Target, a DUF427 domain-containing protein from an unclassified Mesorhizobium: MQGSEAISRRPIGGMSIEPFLGTVTVRFSDAIVAATDRAKVLREEGHEPVFYIPFEDIYFDLFEKTNTTSECALKGTASYWRVHAVGGSADDFMWAYETPDTAALAIARHGAFDPKRARIDVDPKEDKRHTPHVME

Starting binder, a 63-residue miniprotein: MKKLTFDELAELFEAEYEAYLAQGVSPSRAREQAYDDLFRRYRGVGDIQDLFKLQHIVLKAQQ

Predicted structure:
Amino acid sequence: MQGSEAISRRPIGGMSIEPFLGTVTVRFSDAIVAATDRAKVLREEGHEPVFYIPFEDIYFDLFEKTNTTSECALKGTASYWRVHAVGGSADDFMWAYETPDTAALAIARHGAFDPKRARIDVDPKEDKRHTPHVME
Amino acid sequence: MKKLTFDELAELFEAEYEAYLAQGVSPSRAREQAYDDLFRRYRGVGDIQDLFKLQHIVLKAQQ
């Protein structure tokens, strides 16, 4: 995004959160358990991007919140959910920062999914580059 | 554009399902294929929670 200076975009602690332009679909077994066109992408230096999906785009009927928590200095306390489907369940499948610290307010009421247990399909929106020149 | 209702999504699913059956696809595969096609085509025009509920009904009923 270019040309607007109204909102600071500098990373805090090497972390940034931006709207993702495209769709994200999350599957467990053969079931779609979350799907959105309004994900946020969290980037930290040295880490793979993490996609956060709004709670309203998650099928919570298949999920059970557990007592597992973890702490992040920048984001706060994460809560964890187990998912249930035919053929089994998976612990620590989804997490969320229910009361995120200031740096992570943009992912309030969003959930993220463990890529080792979830099939996460990310489909960026096609666009033409703003700069038409291939080089430079 | 007006959101499709649950009943409209269910009718579209049934049409896709019958088409797969006519091609000789087994019922369980036809349900899976029909739902996947419906989801891809209509995830932007239906209530996503209705699509989740429909998935539960048409795919979980075989379990």

The site comprises the target's strand residues T23, V24, T25, R27, A31, I32, A34, A35 and T36, together with its loop residues D30, E56, D57, I58 and Y59. The binder faces it with helices 2 and 3 and the loop between them. All structures and binding outcomes here are computed predictions, not assay results.

Each mutant is built on and compared with the parent sequence, the best design up to that point. Residues belong to the binder unless identified as the target's.

## Mutant 1

D36T+R43K+I48V alters three interface residues. D36 forms a salt bridge with target R27, R43 rests on target T23 and hydrogen-bonds to target T25, and I48 lies against target A35. The prediction is that the combination weakens binding.

T36 retains a hydrogen bond to target R27, K43 shifts to target D37, and V48 only grazes the surface. F39 also loses target T25, and Q63 loses target V86. Shorter side chains probably loosen the fit, though their separate effects are unknown.

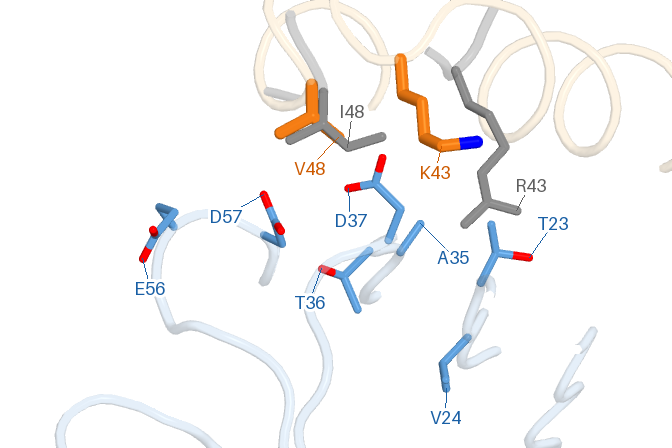
R43K and I48V near target T23, A35, D37, E56 and D57, with old side chains in gray, new ones in orange and target residues in blue. The close-ups each come from a single predicted structure, whose polar contacts are dashed; the discussion ignores those that don't recur across predictions.

## Mutant 2

Q49K replaces a helix 3 glutamine that hydrogen-bonds to the backbone of target E56 and I58. The model says it greatly weakens the interface.

No reliable bound arrangement emerges. An amide can both donate and accept hydrogen bonds, whereas lysine only donates, which may make it a poor partner for this stretch of backbone.

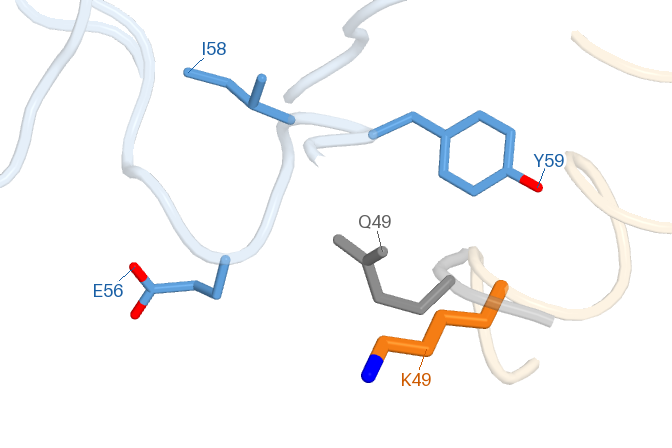
Q49K beside target E56, I58 and Y59.

## Mutant 3

K53M removes the charge from a helix 3 residue that just brushes target Y59. Against the target, it makes for a far worse predicted binder.

The complex cannot be modelled with confidence, and so slight an original contact does not explain the loss.

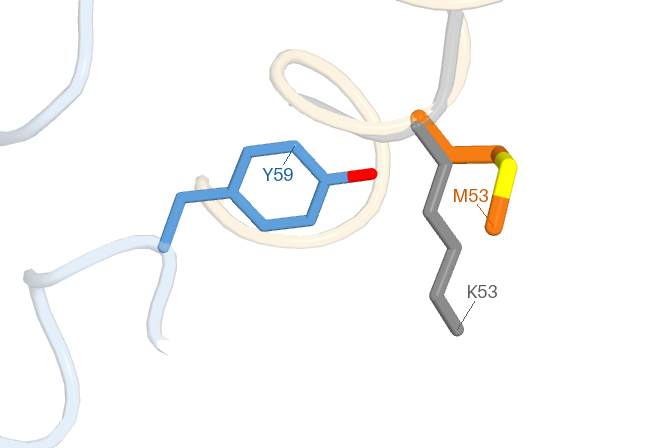
K53M beside target Y59.

## Mutant 4

D36E+R43E+I48L lengthens the acid paired with target R27, reverses the charge beside target T23 and T25, and reshapes the side chain on target A35. In this mutant, the computed association is far weaker than in the parent sequence.

Its binding geometry is uncertain. E43 might be repelled by nearby target D37, but the three mutations cannot be judged separately.

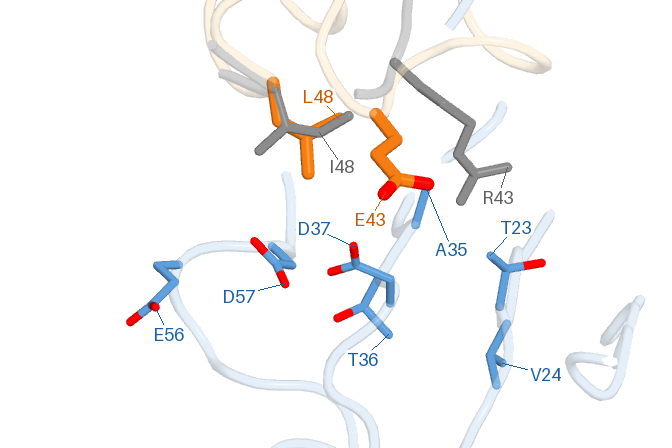
R43E and I48L near target T23, A35, D37, E56 and D57.

## Mutant 5

K53L+H56R+Q63Y changes two helix 3 residues that skim target Y59, plus the terminal glutamine resting on target V86. It is predicted to render the binder much less potent at binding.

The new contacts cannot be assigned reliably. As with K53M, the lysine is gone, so its charge may help near the target's acidic loop, although the other mutations could contribute.

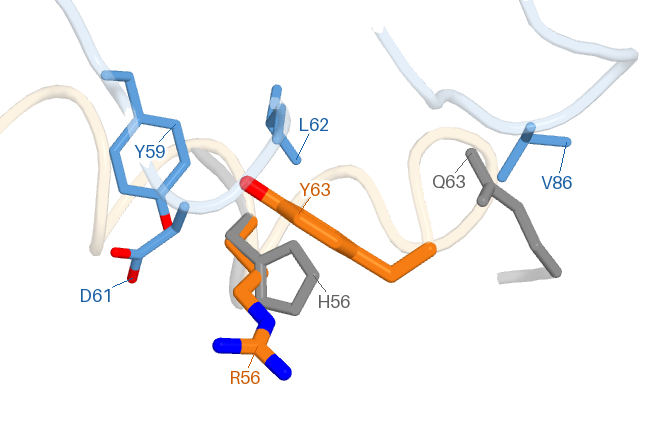
Q63Y and H56R, overlaid on the parent sequence's pose, with target Y59, D61, L62 and V86.

## Mutant 6

R43V+Q49L+Q63A puts nonpolar groups in place of residues that meet target T23 and T25, the backbone of target E56 and I58, and target V86, respectively. The expectation is that it sharply weakens binding.

No convincing complex is found. Neither valine nor leucine can make side-chain hydrogen bonds, a plausible cost at positions 43 and 49.

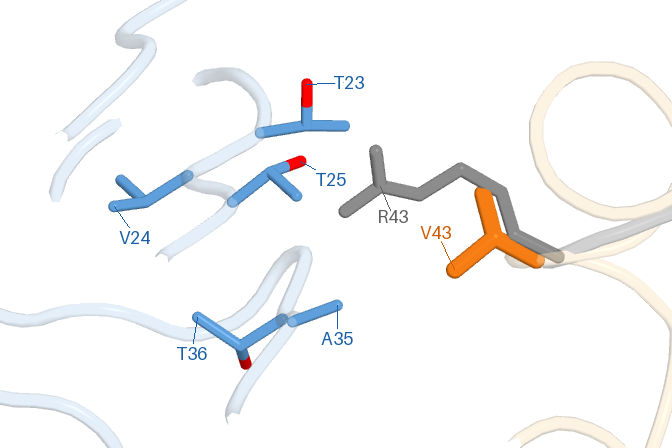
R43V, overlaid on the parent sequence's pose, with target T23, T25 and A35.

## Mutant 7

D7E+Y17L+Y35L involves two helix 1 residues without lasting target contacts and Y35 in helix 2, which grazes target I32. The model says the trio weakens the interface.

None of the new residues engages the target steadily, while F39 loses target T25 and Q63 loses target V86. Removing two aromatic rings may disturb the binder's own packing and so shift its binding face.

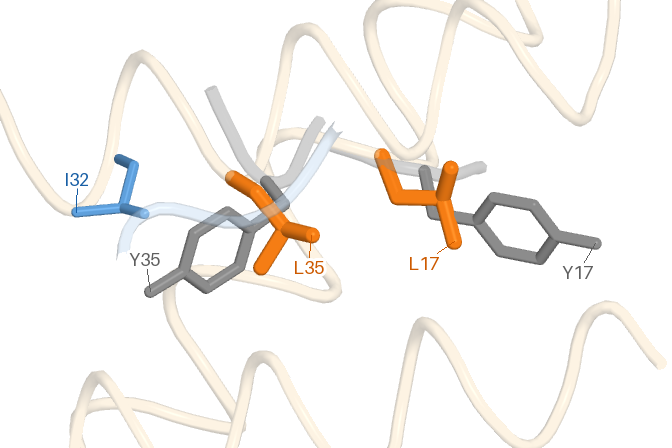
Y35L and Y17L, with target I32.

## Mutant 8

Q55W+K60W+Q63I adds bulk toward the C terminus. Q55 lies against target A31 and I32 and hydrogen-bonds to the latter's backbone, K60 has no stable partner, and Q63 meets target V86. The set makes for a much poorer predicted binder.

Its placement on the target is unresolved. Tryptophan may be unable to reproduce the close amide fit of Q55, though that effect is not isolated here.

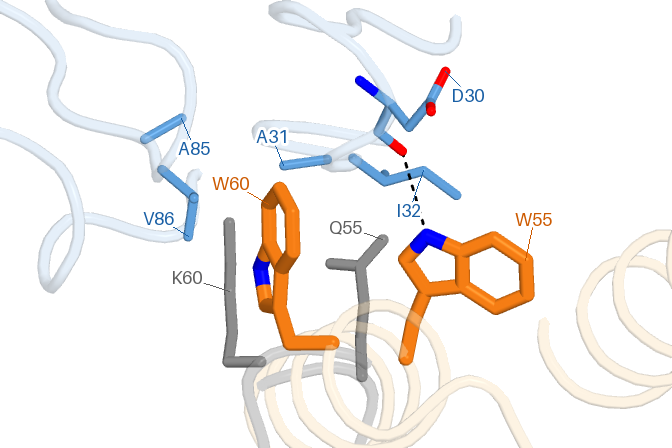
Q55W and K60W near target A31, I32 and V86.

## Mutant 9

E32L+R40E+G46A alters helix 2 and the following loop. E32 sits near the like charge of target D30, while R40 and G46 make no persistent target contact. In this mutant, the modelled association is stronger than in the parent sequence, and all three mutations are carried forward.

L32 and A46 have no steady partners, E40 lightly touches target R27, and F39 loses target T25. Better charge matching is a reasonable inference, since one acid disappears near target D30 and another appears near target R27. No single mutation can be credited.

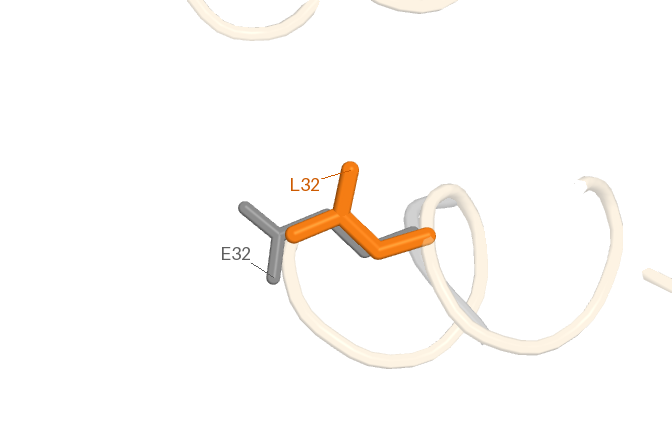
E32L, with no target residue near enough to be drawn.

## Mutant 10

Q55K replaces the amide that sits against target A31 and I32 and bonds to the latter's backbone. It is computed to render the binder far less potent at binding.

No dependable pose results. Both replacements at position 55 remove the amide, and this single mutation suggests that its fit to the target backbone matters.

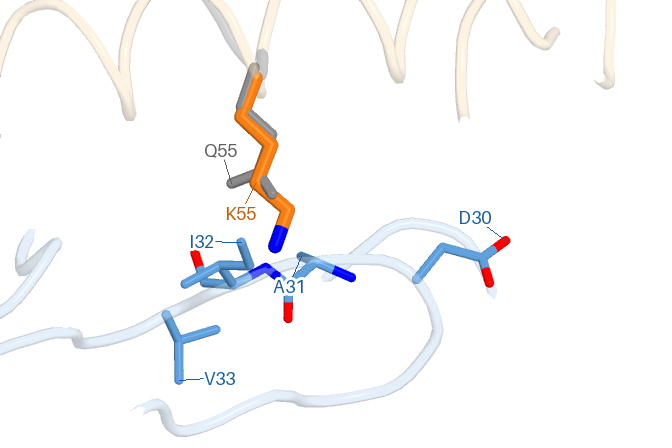
Q55K, overlaid on the parent sequence's pose, with target D30, A31, I32 and V33.

## Mutant 11

I57E introduces an acid at a helix 3 position with no sustained target contact. The prediction is that binding stays about the same, and the parent sequence is retained.

E57 also stays out of the interface, which probably explains the tolerance.

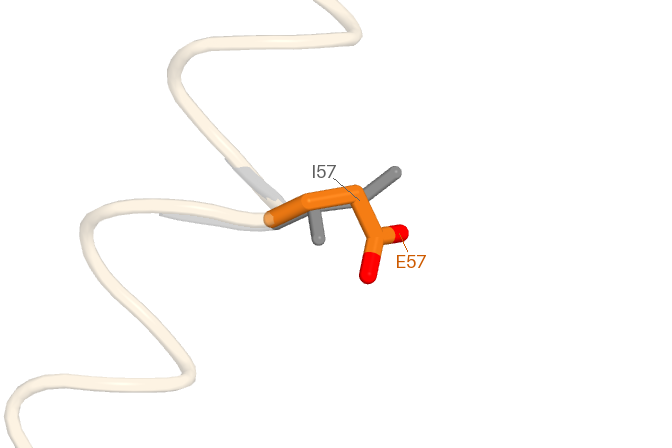
I57E, with no target residue close enough to show.

## Mutant 12

D36N neutralizes a helix 2 aspartate that, in the current parent sequence, no longer holds target R27 steadily. The model says it leaves the interface essentially intact, and the mutation is not kept.

N36 just brushes target I32. With no stable salt bridge to break, losing the charge apparently costs little.

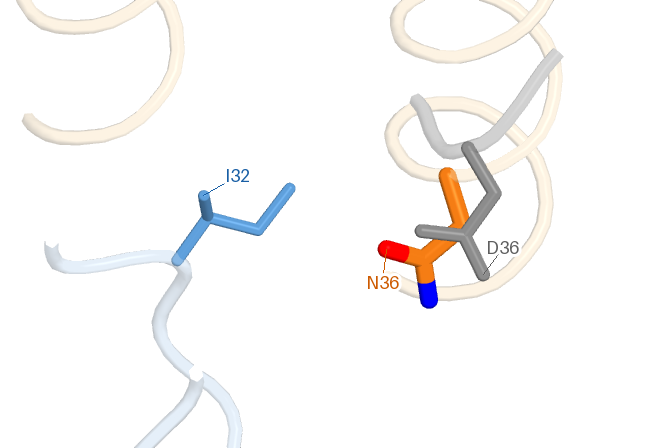
D36N beside target I32.

## Mutant 13

E40F+F52L+L59F redistributes aromatic rings. E40 grazes target R27, L59 rests on target A31, and F52 spans target I32, V33, A34, D57, I58 and Y59. Against the target, the combination makes for a far worse predicted binder.

The model cannot place it confidently. Leucine may underfill the space F52 occupies between strand and loop, but either added ring could also interfere.

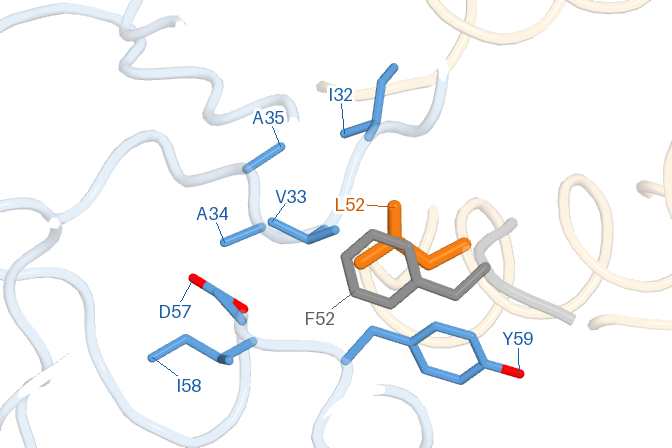
F52L among target I32, V33, A34, D57, I58 and Y59.

## Mutant 14

I48L moves the branch point of a helix 3 side chain that now only skims target A35, E56 and D57. In this mutant, the computed association is weaker than in the parent sequence.

L48 settles against target D57, while F52 loses target D57 and I58. The new contact seems to come at the expense of the ring's seating.

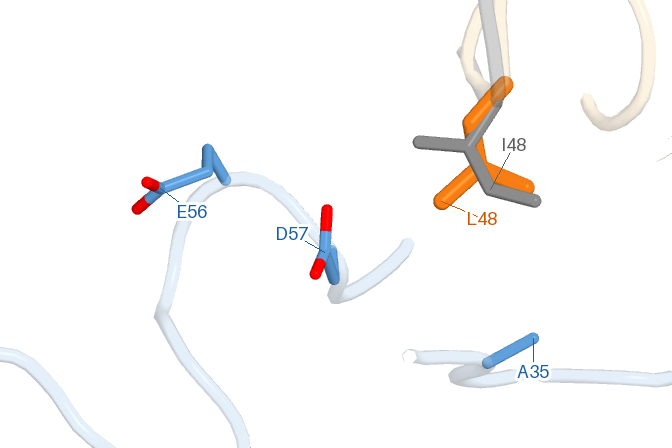
I48L beside target A35, E56 and D57.

## Mutant 15

I48E puts an acid in place of the same isoleucine, next to target A35, E56 and D57. It is expected to render the binder much less potent at binding.

No trustworthy pose is obtained. Repulsion from the two target acids is plausible, and the leucine result suggests that shape matters here as well as charge.

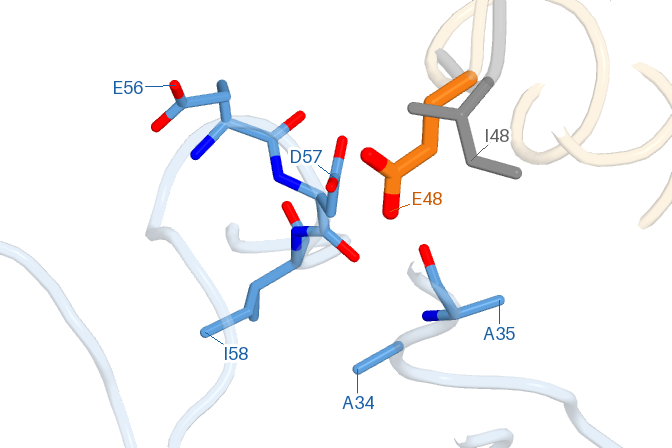
I48E, overlaid on the parent sequence's pose, with target A35, E56 and D57.

## Mutant 16

L38V shortens a helix 2 residue that has no regular contact with the target. The prediction is that it strengthens binding, and the mutation is kept.

V38 makes no steady contact either, but D36 regains its salt bridge with target R27, while F52 loses target I32, V33 and A34. A small repacking of the helices may be responsible, though these contacts alone do not explain the gain.

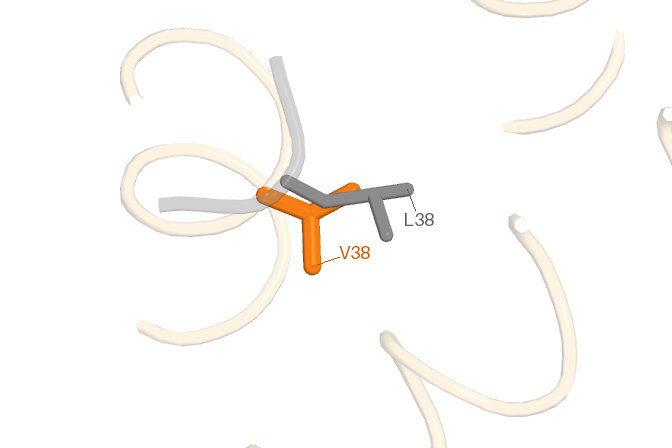
L38V, with no target residue near enough to appear.

## The resulting design

The best design overall carries E32L+L38V+R40E+G46A: MKKLTFDELAELFEAEYEAYLAQGVSPSRARLQAYDDVFERYRGVADIQDLFKLQHIVLKAQQ

It is predicted to bind far better than the starting sequence, with a confidently modelled interface. In this final model, L32 lies against target D30, and both D36 and E40 form salt bridges with target R27.

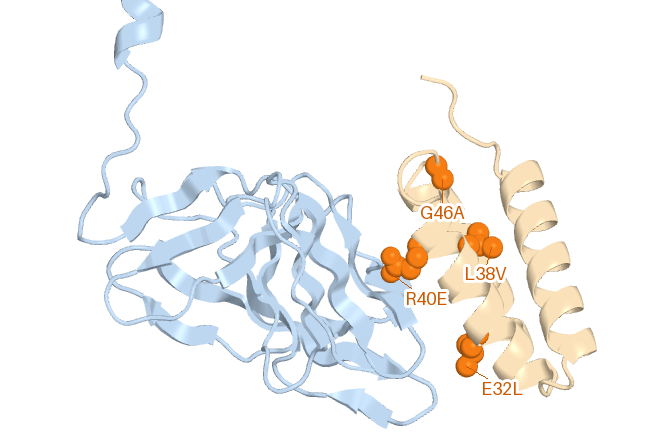
The final complex, with the target in pale blue, the binder in pale orange and side chains that differ from the start as orange spheres.

## What the target asks of a binder

The predictions favor two aromatic contacts supported by hydrogen bonds. F39 covers target T25, I32 and A35, and F52 rests on target D57, I58 and Y59. Glutamines at 49 and 55 bond to the backbone of target E56 and I32, respectively, while arginine at 43 bonds to target T25. The glutamines have support from single mutations, whereas the case for R43 and F52 rests on contacts and combined mutations, and that for F39 on contacts alone.

Around this center, the predictions favor acids facing target R27 and a neutral side chain at 32, near target D30, although D36N is tolerated when its salt bridge is absent. They also favor isoleucine at 48, lysine at 53 and valine at 38, despite little or no direct contact. They disfavor lysine in place of either glutamine, leucine or glutamate at 48, loss of K53, and the combination that removes Y17 and Y35.